# Fitting an antibody to the strands and helices of UvrC

The surface covered by this antibody Fv centred on a stretch of β-strand rich in isoleucine, bordered by loops and helices bearing charged side chains. It belonged to excinuclease ABC subunit C (UvrC) from Candidatus Giovannonibacteria, possibly a single domain of that protein. All structures and effects on binding described here were computed, not measured.

Target sequence: MYFVYVLQSQKDGIIHIGSTGNVEKRLLAHNAGKVSYTKHKKPWQLIYREEVRDKHRAFSLERFYKTPQGQSILKKKIESKSQA

Starting Fv: VH: QVQLQQSGDDLVKPGASVKLSCKASGYTFTSLTMDWIKQRPGQGLEWIGRINLKNGNTYYNEIFKGKATLTVDISSSTAYIQLSSLSSEDSAVYFCARPDSFVPGLLYWGQGTSVTVSS VL: DIQMTQSPASLSASVGETVTITCRTSGDIDGSLAWYQQKQGKSPQLLVYNAALLADGVPSRFSGSGSVTQYTLKISSLQPEDFGNYYCQHHYSNYSTFGGGTKVEIK

Computed backbone of the complex, before any changes:
């Protein structure tokens, strides 16, 4: 089981989109500063997750959400859902 | 859409202080921050600093410490910059700008406020 | 903090030419670089973020590249509306700096 997830930096509000098999473990890695492209904007808060059947579909969806069209769709999904 | 409306231009005396405003509207996924940028006539862009609009935390370019004070009124979505002990070197256009949450560069810019310090 | 060295300070080119502008950083910014265009009397406009991603609505003749400490803005097939000033800026941390700017003039 795979997920596409969205983090928001608590320093400046910039989002990060990723995919993983384990959202909780990945979030801990980001907040431990173990991911170079996110370490300078920690701490990160999980604001959205979406379950995807497999790794390839999760990666494809992540890439789509990084496009302008995908960002518009993702913003609407985040606005309509409660976040944990 | 996202709009940053800045306060009107000011003519001020040397040694005085001025407080400029930047009101944000029309957005749902902006970043948490607002940047302030100085541009003297015919010169480049100088980053003054950044304020977190949620908690008021500030980050300053060293050369503007003691010159500029950034504040925010969260309830009105308005950021402020106060410039103190004004001199001719402070005559400039001052911009507010901020990222979208998905676009870390400064996507949204105010129209600029011109401050003129008369000698 | 991170210093930004932008070059050249000015350049002259004809419509249809290709030009490049370079921004060097004093430390690794991991691709966290933006480019802006500013026309006389106007607010700057974002062209590129994350080194290579075009902001929405920016013509494809603009492209950004680079990594670590060296970044380039390329303008292919210059148009009359592309003349003006260009600035780099890092968005690597909660502190930021602009490059010194590049004036692109008609030859």
């Amino acid at each position: 089981m795979y997920f596409v997830y969205v983090l928001q930096s608590q320093k400046d509000g910039i989002i990060h989109i990723g995919s993983t098999g384990n959202v909780e473990k990945r979030l801990l890695a980001h907040n431990a500063g173990k991911v170079s492209y996110t370490k300078h904007k920690k701490p990160w808060q999980l604001i959205y997750r979406e379950e995807v059947r497999d790794k390839h579909r999760a990666f494809s969806l992540e890439r789509f959400y990084k496009t302008p069209q995908g960002q518009s769709i993702l913003k609407k999904k985040i606005e309509s859902k409660s976040q944990a | 859409q996202v709009q940053l409306q800045q306060s009107g231009d000011d003519l001020v005396k040397p040694g005085a202080s001025v407080k400029l405003s930047c009101k944000a509207s029309g957005y749902t996924f902006t970043s948490l921050t607002m940047d302030w940028i100085k541009q003297r006539p015919g010169q480049g862009l100088e980053w003054i600093g950044r304020i977190n609009l949620k908690n008021g935390n500030t980050y300053y370019n060293e050369i503007f410490k003691g010159k500029a004070t950034l504040t925010v009124d969260i309830s009105s979505s308005t950021a402020y910059i106060q410039l103190s002990s004004l001199s001719s070197e402070d005559s400039a256009v001052y911009f507010c700008a901020r990222p979208d949450s998905f676009v870390p560069g400064l996507l949204y810019w105010g129209q600029g406020t011109s401050v003129t310090v008369s000698s | 903090d991170i210093q930004m060295t932008q070059s050249p300070a000015s350049l002259s080119a004809s419509v249809g030419e290709t030009v490049t502008i370079t921004c060097r950083t004093s430390g690794d910014i991991d691709g966290s670089l933006a480019w802006y265009q500013q026309k006389q009397g106007k607010s700057p406009q974002l062209l590129v973020y994350n080194a290579a991603l075009l902001a929405d609505g920016v013509p494809s003749r603009f492209s950004g590249s680079g990594s670590v400490t060296q970044y380039t803005l390329k303008i292919s097939s210059l148009q009359p509306e592309d003349f003006g000033n260009y600035y780099c800026q890092h968005h690597y941390s909660n502190y930021s700096t602009f490059g010194g700017g590049t004036k692109v003039e008609i030859k």

Numbering ran sequentially along each chain. Each design was made from, and compared with, the best one so far, called the parent.

## The heavy-chain loops and neighbouring light-chain sites

With heavy p.Thr28Lys/p.Phe29His/p.Thr33His, predicted binding was much weaker. In the parent, heavy Thr28 hydrogen-bonded to target Glu79, heavy Phe29 lay against the target's helical Lys75, Ile78 and Glu79, and heavy Thr33 touched target Asp12. The design could not be placed reliably, and no single change could be blamed.

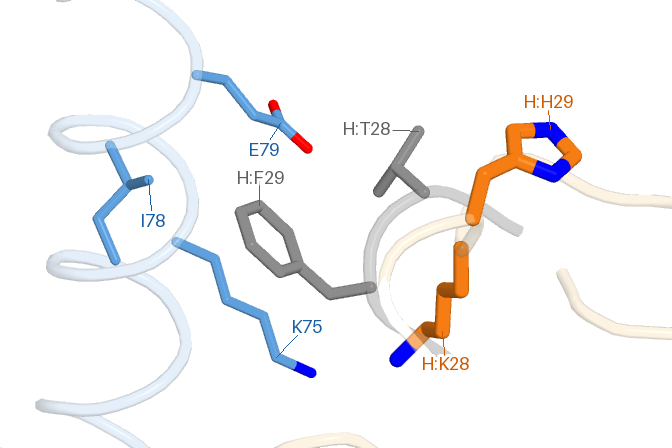
Heavy p.Thr28Lys/p.Phe29His overlaid on the parent's pose near target Lys75, Ile78 and Glu79, with old side chains gray, new ones orange and target residues blue. The close-ups each come from a single predicted structure, whose polar contacts are dashed; the text follows the consensus of the predictions, so the two can differ.

Heavy p.Ser101Val was predicted to bind more weakly. This CDR-H3 serine had paired its backbone with that of target Ile15 and hydrogen-bonded to the backbone of target Gly13. Valine's placement was uncertain, but its lack of a hydroxyl probably cost the second bond.

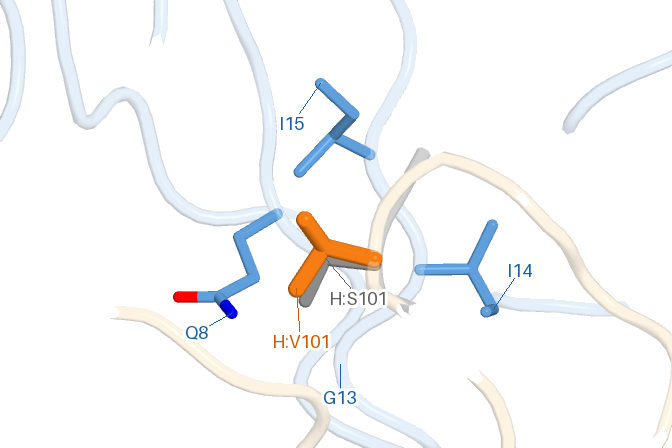
Heavy p.Ser101Val beside target Gln8, Gly13, Ile14 and Ile15.

Heavy p.Phe29Gln/p.Val103Ile weakened predicted binding greatly. A polar amide replaced the ring on the target helix, while heavy Val103 had only grazed target Ile14. Without a dependable model of the complex, the cause remained open.

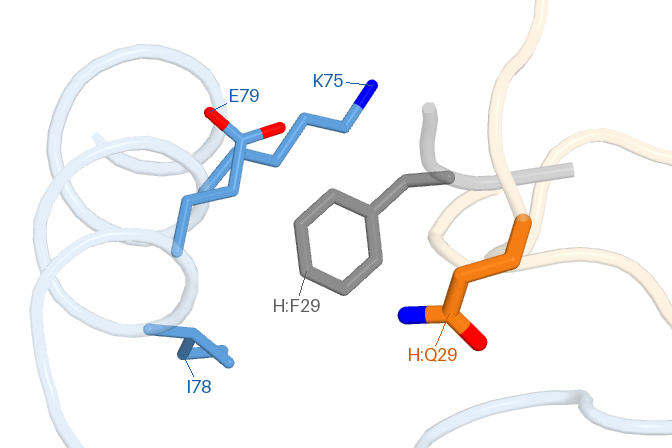
Heavy p.Phe29Gln overlaid on the parent's pose near target Lys75, Ile78 and Glu79.

Heavy p.Leu32Pro left predicted binding about the same and was not kept. Proline still rested on target Asp12 and Gly13, but leucine's backbone hydrogen bond with Asp12 was gone. Its CDR-H1 neighbour, heavy Ser31, gained a bond to that same backbone, which may have compensated.

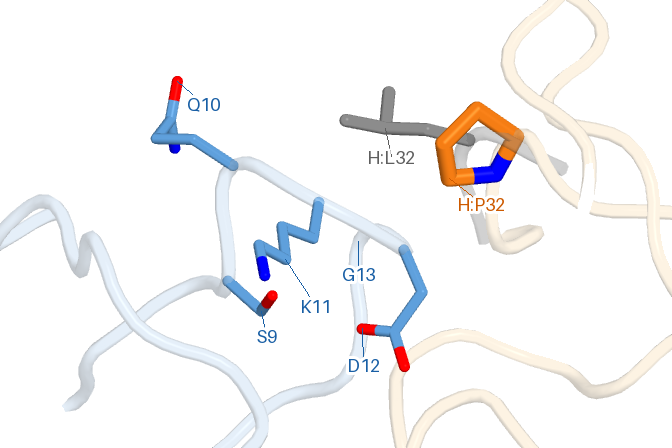
Heavy p.Leu32Pro beside target Lys11, Asp12 and Gly13.

For heavy p.Thr33His alone, predicted binding was weaker. Threonine had sat against target Asp12, and histidine gave no trustworthy arrangement. Its rigid ring may have fitted poorly beside that loop.

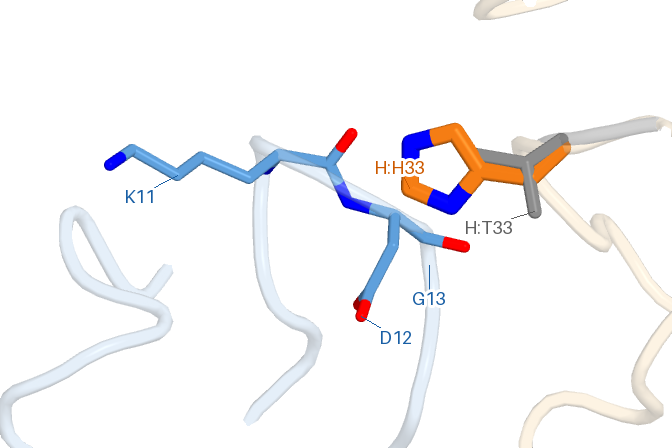
Heavy p.Thr33His overlaid on the parent's pose near target Lys11, Asp12 and Gly13.

The design with heavy p.Ser31Thr/p.Ser101Asp/light p.Tyr49Asp was predicted to bind far more weakly. Heavy Ser31 had only brushed target residues 12 to 14, as the light framework's Tyr49 had brushed target Gln71. The new contacts were unresolved, though a charged aspartate could not have donated heavy Ser101's hydrogen bond to the strand.

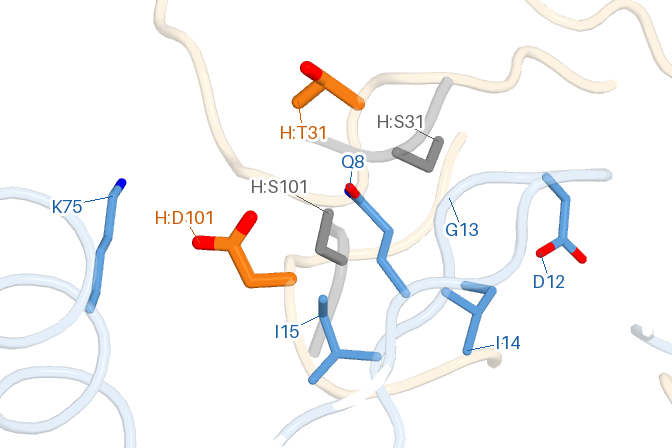
Heavy p.Ser31Thr/p.Ser101Asp with target Asp12, Gly13, Ile14 and Ile15.

Heavy p.Pro104Asn/light p.Tyr49Phe gave weaker predicted binding. Heavy Pro104 had covered target Ile14, so asparagine may have sacrificed a nonpolar contact and some CDR-H3 rigidity. The geometry was uncertain, and removal of the light-chain hydroxyl near target Gln71 could also have mattered.

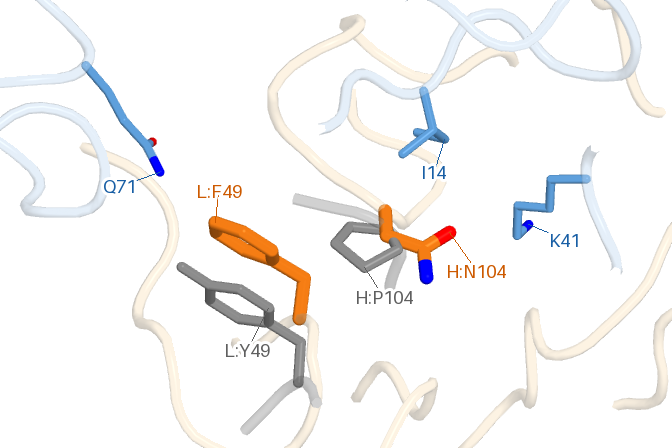
Heavy p.Pro104Asn/light p.Tyr49Phe with target Ile14, Lys41 and Gln71.

After heavy p.Phe29Ser, predicted binding was essentially unchanged, and the parent stayed. Serine made no lasting contact with the helix, while hydrogen bonds appeared from light Asp30 to target Ser36 and from light Tyr49 to target Gln71. The ring thus seemed dispensable, perhaps because the light chain made up the loss.

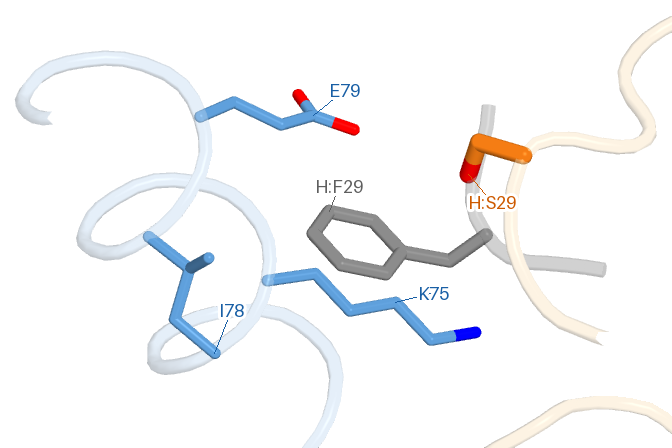
Heavy p.Phe29Ser near target Lys75, Ile78 and Glu79.

Heavy p.Leu32Lys/p.Phe102Lys made predicted binding much weaker. Heavy Phe102 had nestled among target Ile15, Ile17, Gln71, Leu74 and Lys75, between strand and helix. No reliable complex emerged. A charge in that largely nonpolar site was plausibly costly, although replacing heavy Leu32 beside target Asp12 may have contributed.

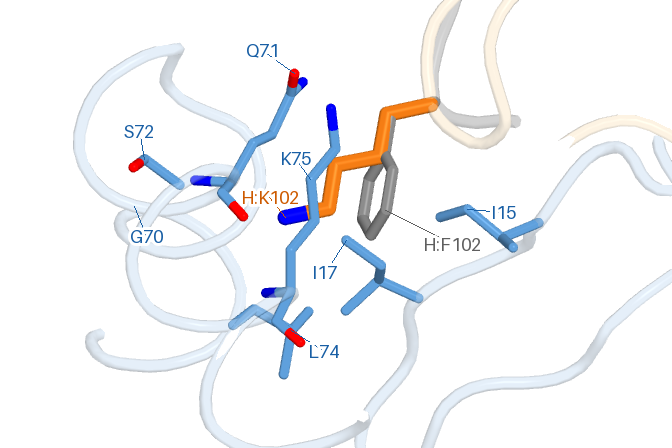
Heavy p.Phe102Lys overlaid on the parent's pose among target Ile15, Ile17, Gln71, Leu74 and Lys75.

Heavy p.Asn52Thr, in CDR-H2, was predicted to bind more weakly. Asparagine had hydrogen-bonded to the backbone of target Lys11. Threonine may have been too short to reach it, though its position could not be established.

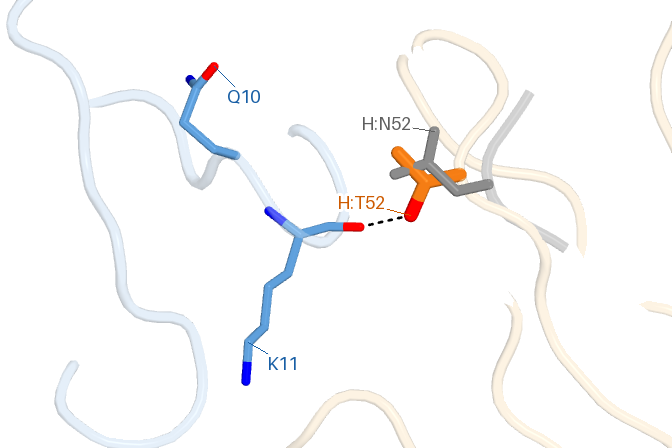
Heavy p.Asn52Thr beside target Gln10 and Lys11.

With heavy p.Ser101Asn/p.Phe102Tyr/light p.Tyr92Val, predicted binding was far weaker. The changes lengthened the side chain bonded to target Gly13, added a hydroxyl to the ring at the nonpolar site, and removed the light-chain tyrosine that had touched and hydrogen-bonded to target His40. Any of these could have hurt, and the model was too uncertain to distinguish them.

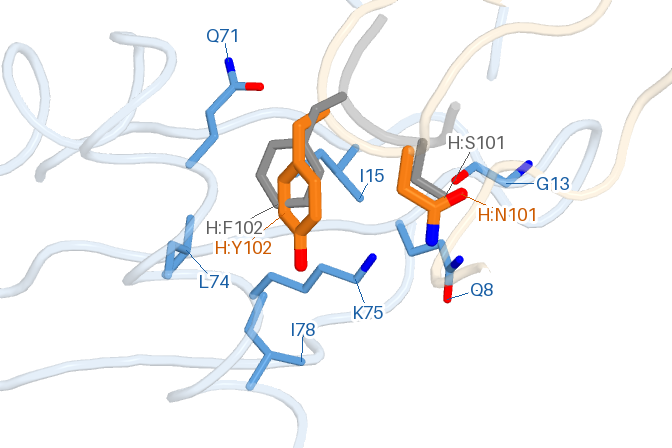
Heavy p.Ser101Asn/p.Phe102Tyr with target Gly13, Ile15, Gln71, Leu74 and Lys75.

Heavy p.Phe29His/p.Ser101Arg weakened predicted binding. The parent's contacts with the helix and strand were both at stake, and their replacements could not be read. Arginine seemed a poor match for serine's close approach to the target backbone, but its effect was not isolated.

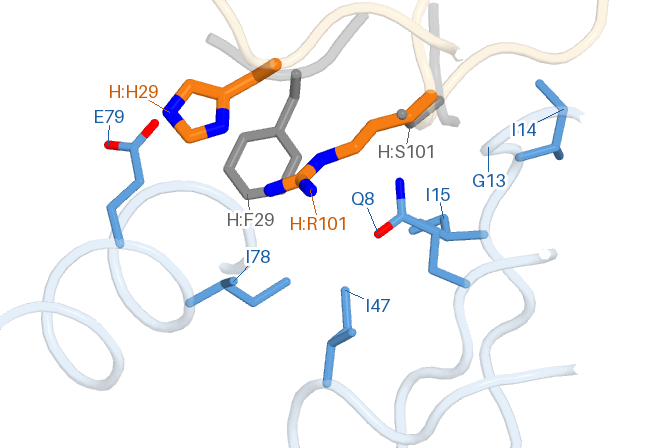
Heavy p.Phe29His/p.Ser101Arg with target Gly13, Ile15, Ile78 and Glu79.

The combination heavy p.Phe29Trp/p.Pro99Lys/p.Ser101Tyr was predicted to bind more weakly. All three side chains grew, including at heavy position 99, where proline had leaned on target Ile14. Crowding was one possible explanation, with no settled structure to confirm it.

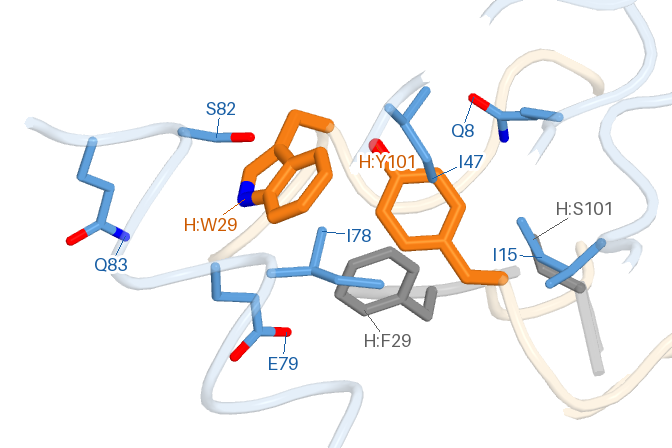
Heavy p.Phe29Trp/p.Ser101Tyr with target Gln8, Ile15, Ile78 and Glu79.

## CDR-L3 and the heavy chain around the target's loops

Light p.Asn94Leu was predicted to bind much more tightly and became the parent. Asparagine had touched target Lys11, whereas leucine reached both Lys11 and Asp12. Even charged residues offer nonpolar carbon atoms, which probably suited leucine. Hydrogen bonds also appeared from light Tyr49 to target Gln71 and from light Asn50 to target Tyr37, suggesting a better seated light chain.

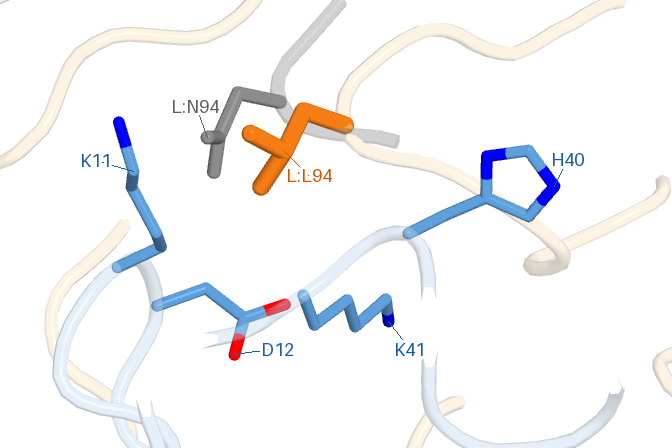
Light p.Asn94Leu with target Lys11, Asp12, His40 and Lys41.

With heavy p.Leu32Pro/p.Asp100Glu, predicted binding was stronger, and both changes were carried forward. Proline again gave up the backbone bond with target Asp12 while heavy Ser31 gained one. Glutamate preserved aspartate's salt bridge to target Lys75. Its longer reach may have helped, since proline alone had been neutral, but that earlier comparison used a different parent.

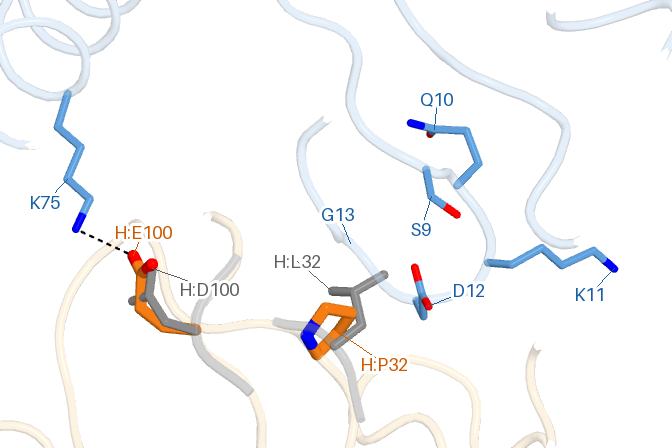
Heavy p.Leu32Pro/p.Asp100Glu with target Asp12, Gly13 and Lys75.

Heavy p.Thr33Met/p.Pro99Ala/light p.Tyr92Phe strengthened predicted binding and supplied the next parent. Flexible methionine kept threonine's contact with target Asp12, and phenylalanine stayed against target His40 without tyrosine's hydrogen bond. Alanine scarcely reached target Ile14, and heavy Pro32 lost contact with target Gly13. These contacts did not explain the gain.

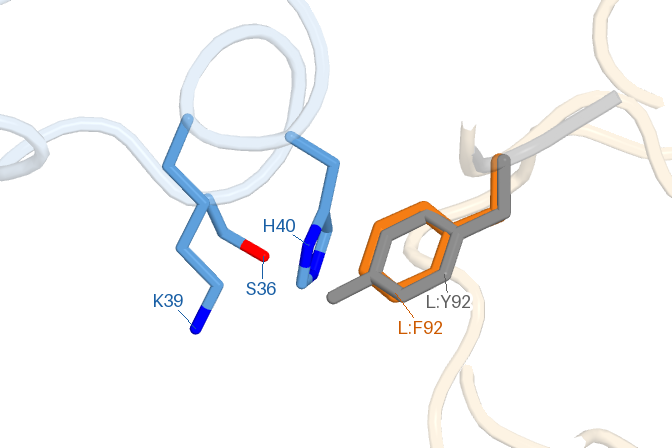
Light p.Tyr92Phe beside target Ser36, Lys39 and His40.

For light p.Leu94Pro, predicted binding was much weaker, so leucine stayed. Proline held on to target Lys11 but lost Asp12. Although heavy Pro32 regained target Gly13, light Asp30, Tyr49 and Asn50 lost their hydrogen bonds to target Ser36, Gln71 and Tyr37, respectively. This position again appeared to influence how the whole light chain sat.

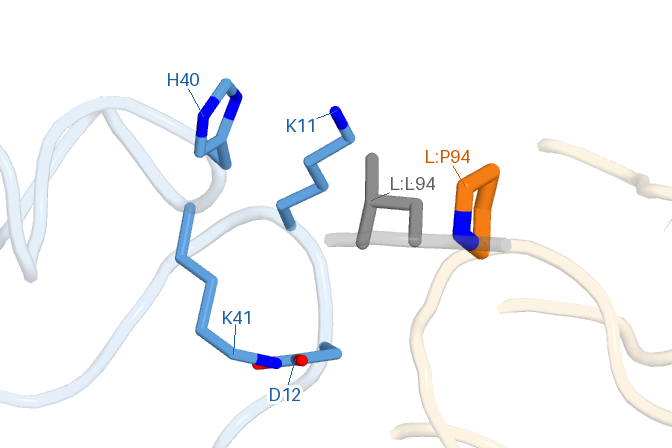
Light p.Leu94Pro with target Lys11, Asp12, His40 and Lys41.

## CDR-H3 along the target strand

Heavy p.Ser101Pro was predicted to bind far more weakly and was not kept. Proline retained the backbone bond with target Ile15 and added nonpolar contact there, but lost the bond to target Gly13. Extra packing apparently could not replace serine's hydroxyl.

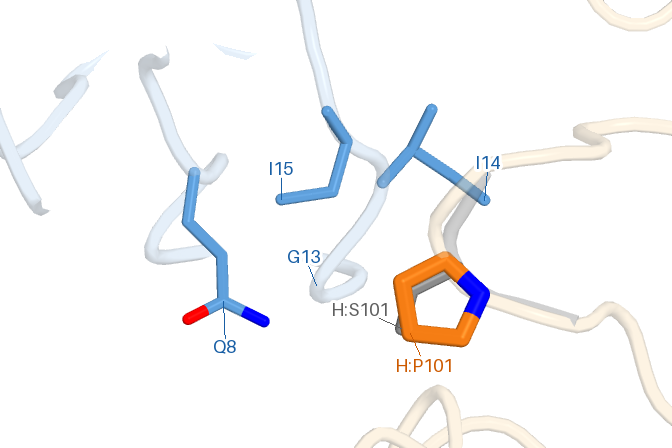
Heavy p.Ser101Pro beside target Gln8, Gly13, Ile14 and Ile15.

## The whole interface

The best design carried heavy p.Leu32Pro/p.Thr33Met/p.Pro99Ala/p.Asp100Glu and light p.Tyr92Phe/p.Asn94Leu. It was predicted to bind far more tightly than the start, with a confidently modelled interface.

Final Fv: VH: QVQLQQSGDDLVKPGASVKLSCKASGYTFTSPMMDWIKQRPGQGLEWIGRINLKNGNTYYNEIFKGKATLTVDISSSTAYIQLSSLSSEDSAVYFCARAESFVPGLLYWGQGTSVTVSS VL: DIQMTQSPASLSASVGETVTITCRTSGDIDGSLAWYQQKQGKSPQLLVYNAALLADGVPSRFSGSGSVTQYTLKISSLQPEDFGNYYCQHHFSLYSTFGGGTKVEIK

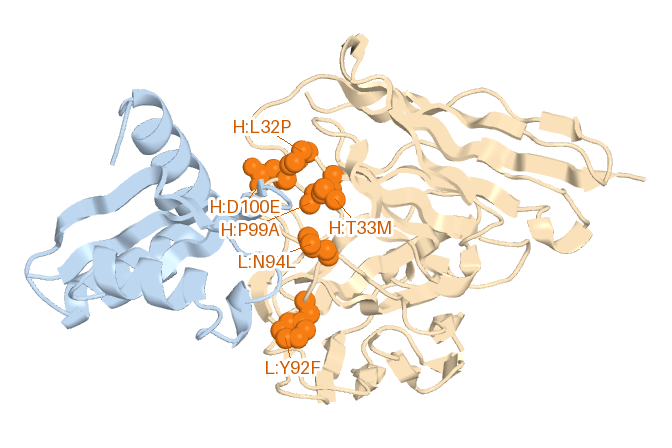
The final complex, with the target pale blue, the binder pale orange and side chains that differ from the start as orange spheres.

The predictions favored a CDR-H3 with serine at heavy 101 bonded to the target strand, phenylalanine at heavy 102 between strand and helix, an acid at heavy 100 facing target Lys75, and proline at heavy 104 on target Ile14. The evidence was firmest for serine, as the others were changed only in combinations.

Around target Lys11 and Asp12, they favored leucine at light 94 and asparagine at heavy 52. Heavy Pro32, Met33 and Ala99, and light Phe92 on target His40, succeeded within combinations. Hydrogen bonds from light Asp30, Tyr49 and Asn50 completed the modelled interface, whereas the ring at heavy 29 appeared optional.

The predictions argued against replacing heavy Ser101, shortening heavy Asn52, or placing histidine at heavy 33 or proline at light 94, and more tentatively against putting a charge in the nonpolar site filled by heavy Phe102.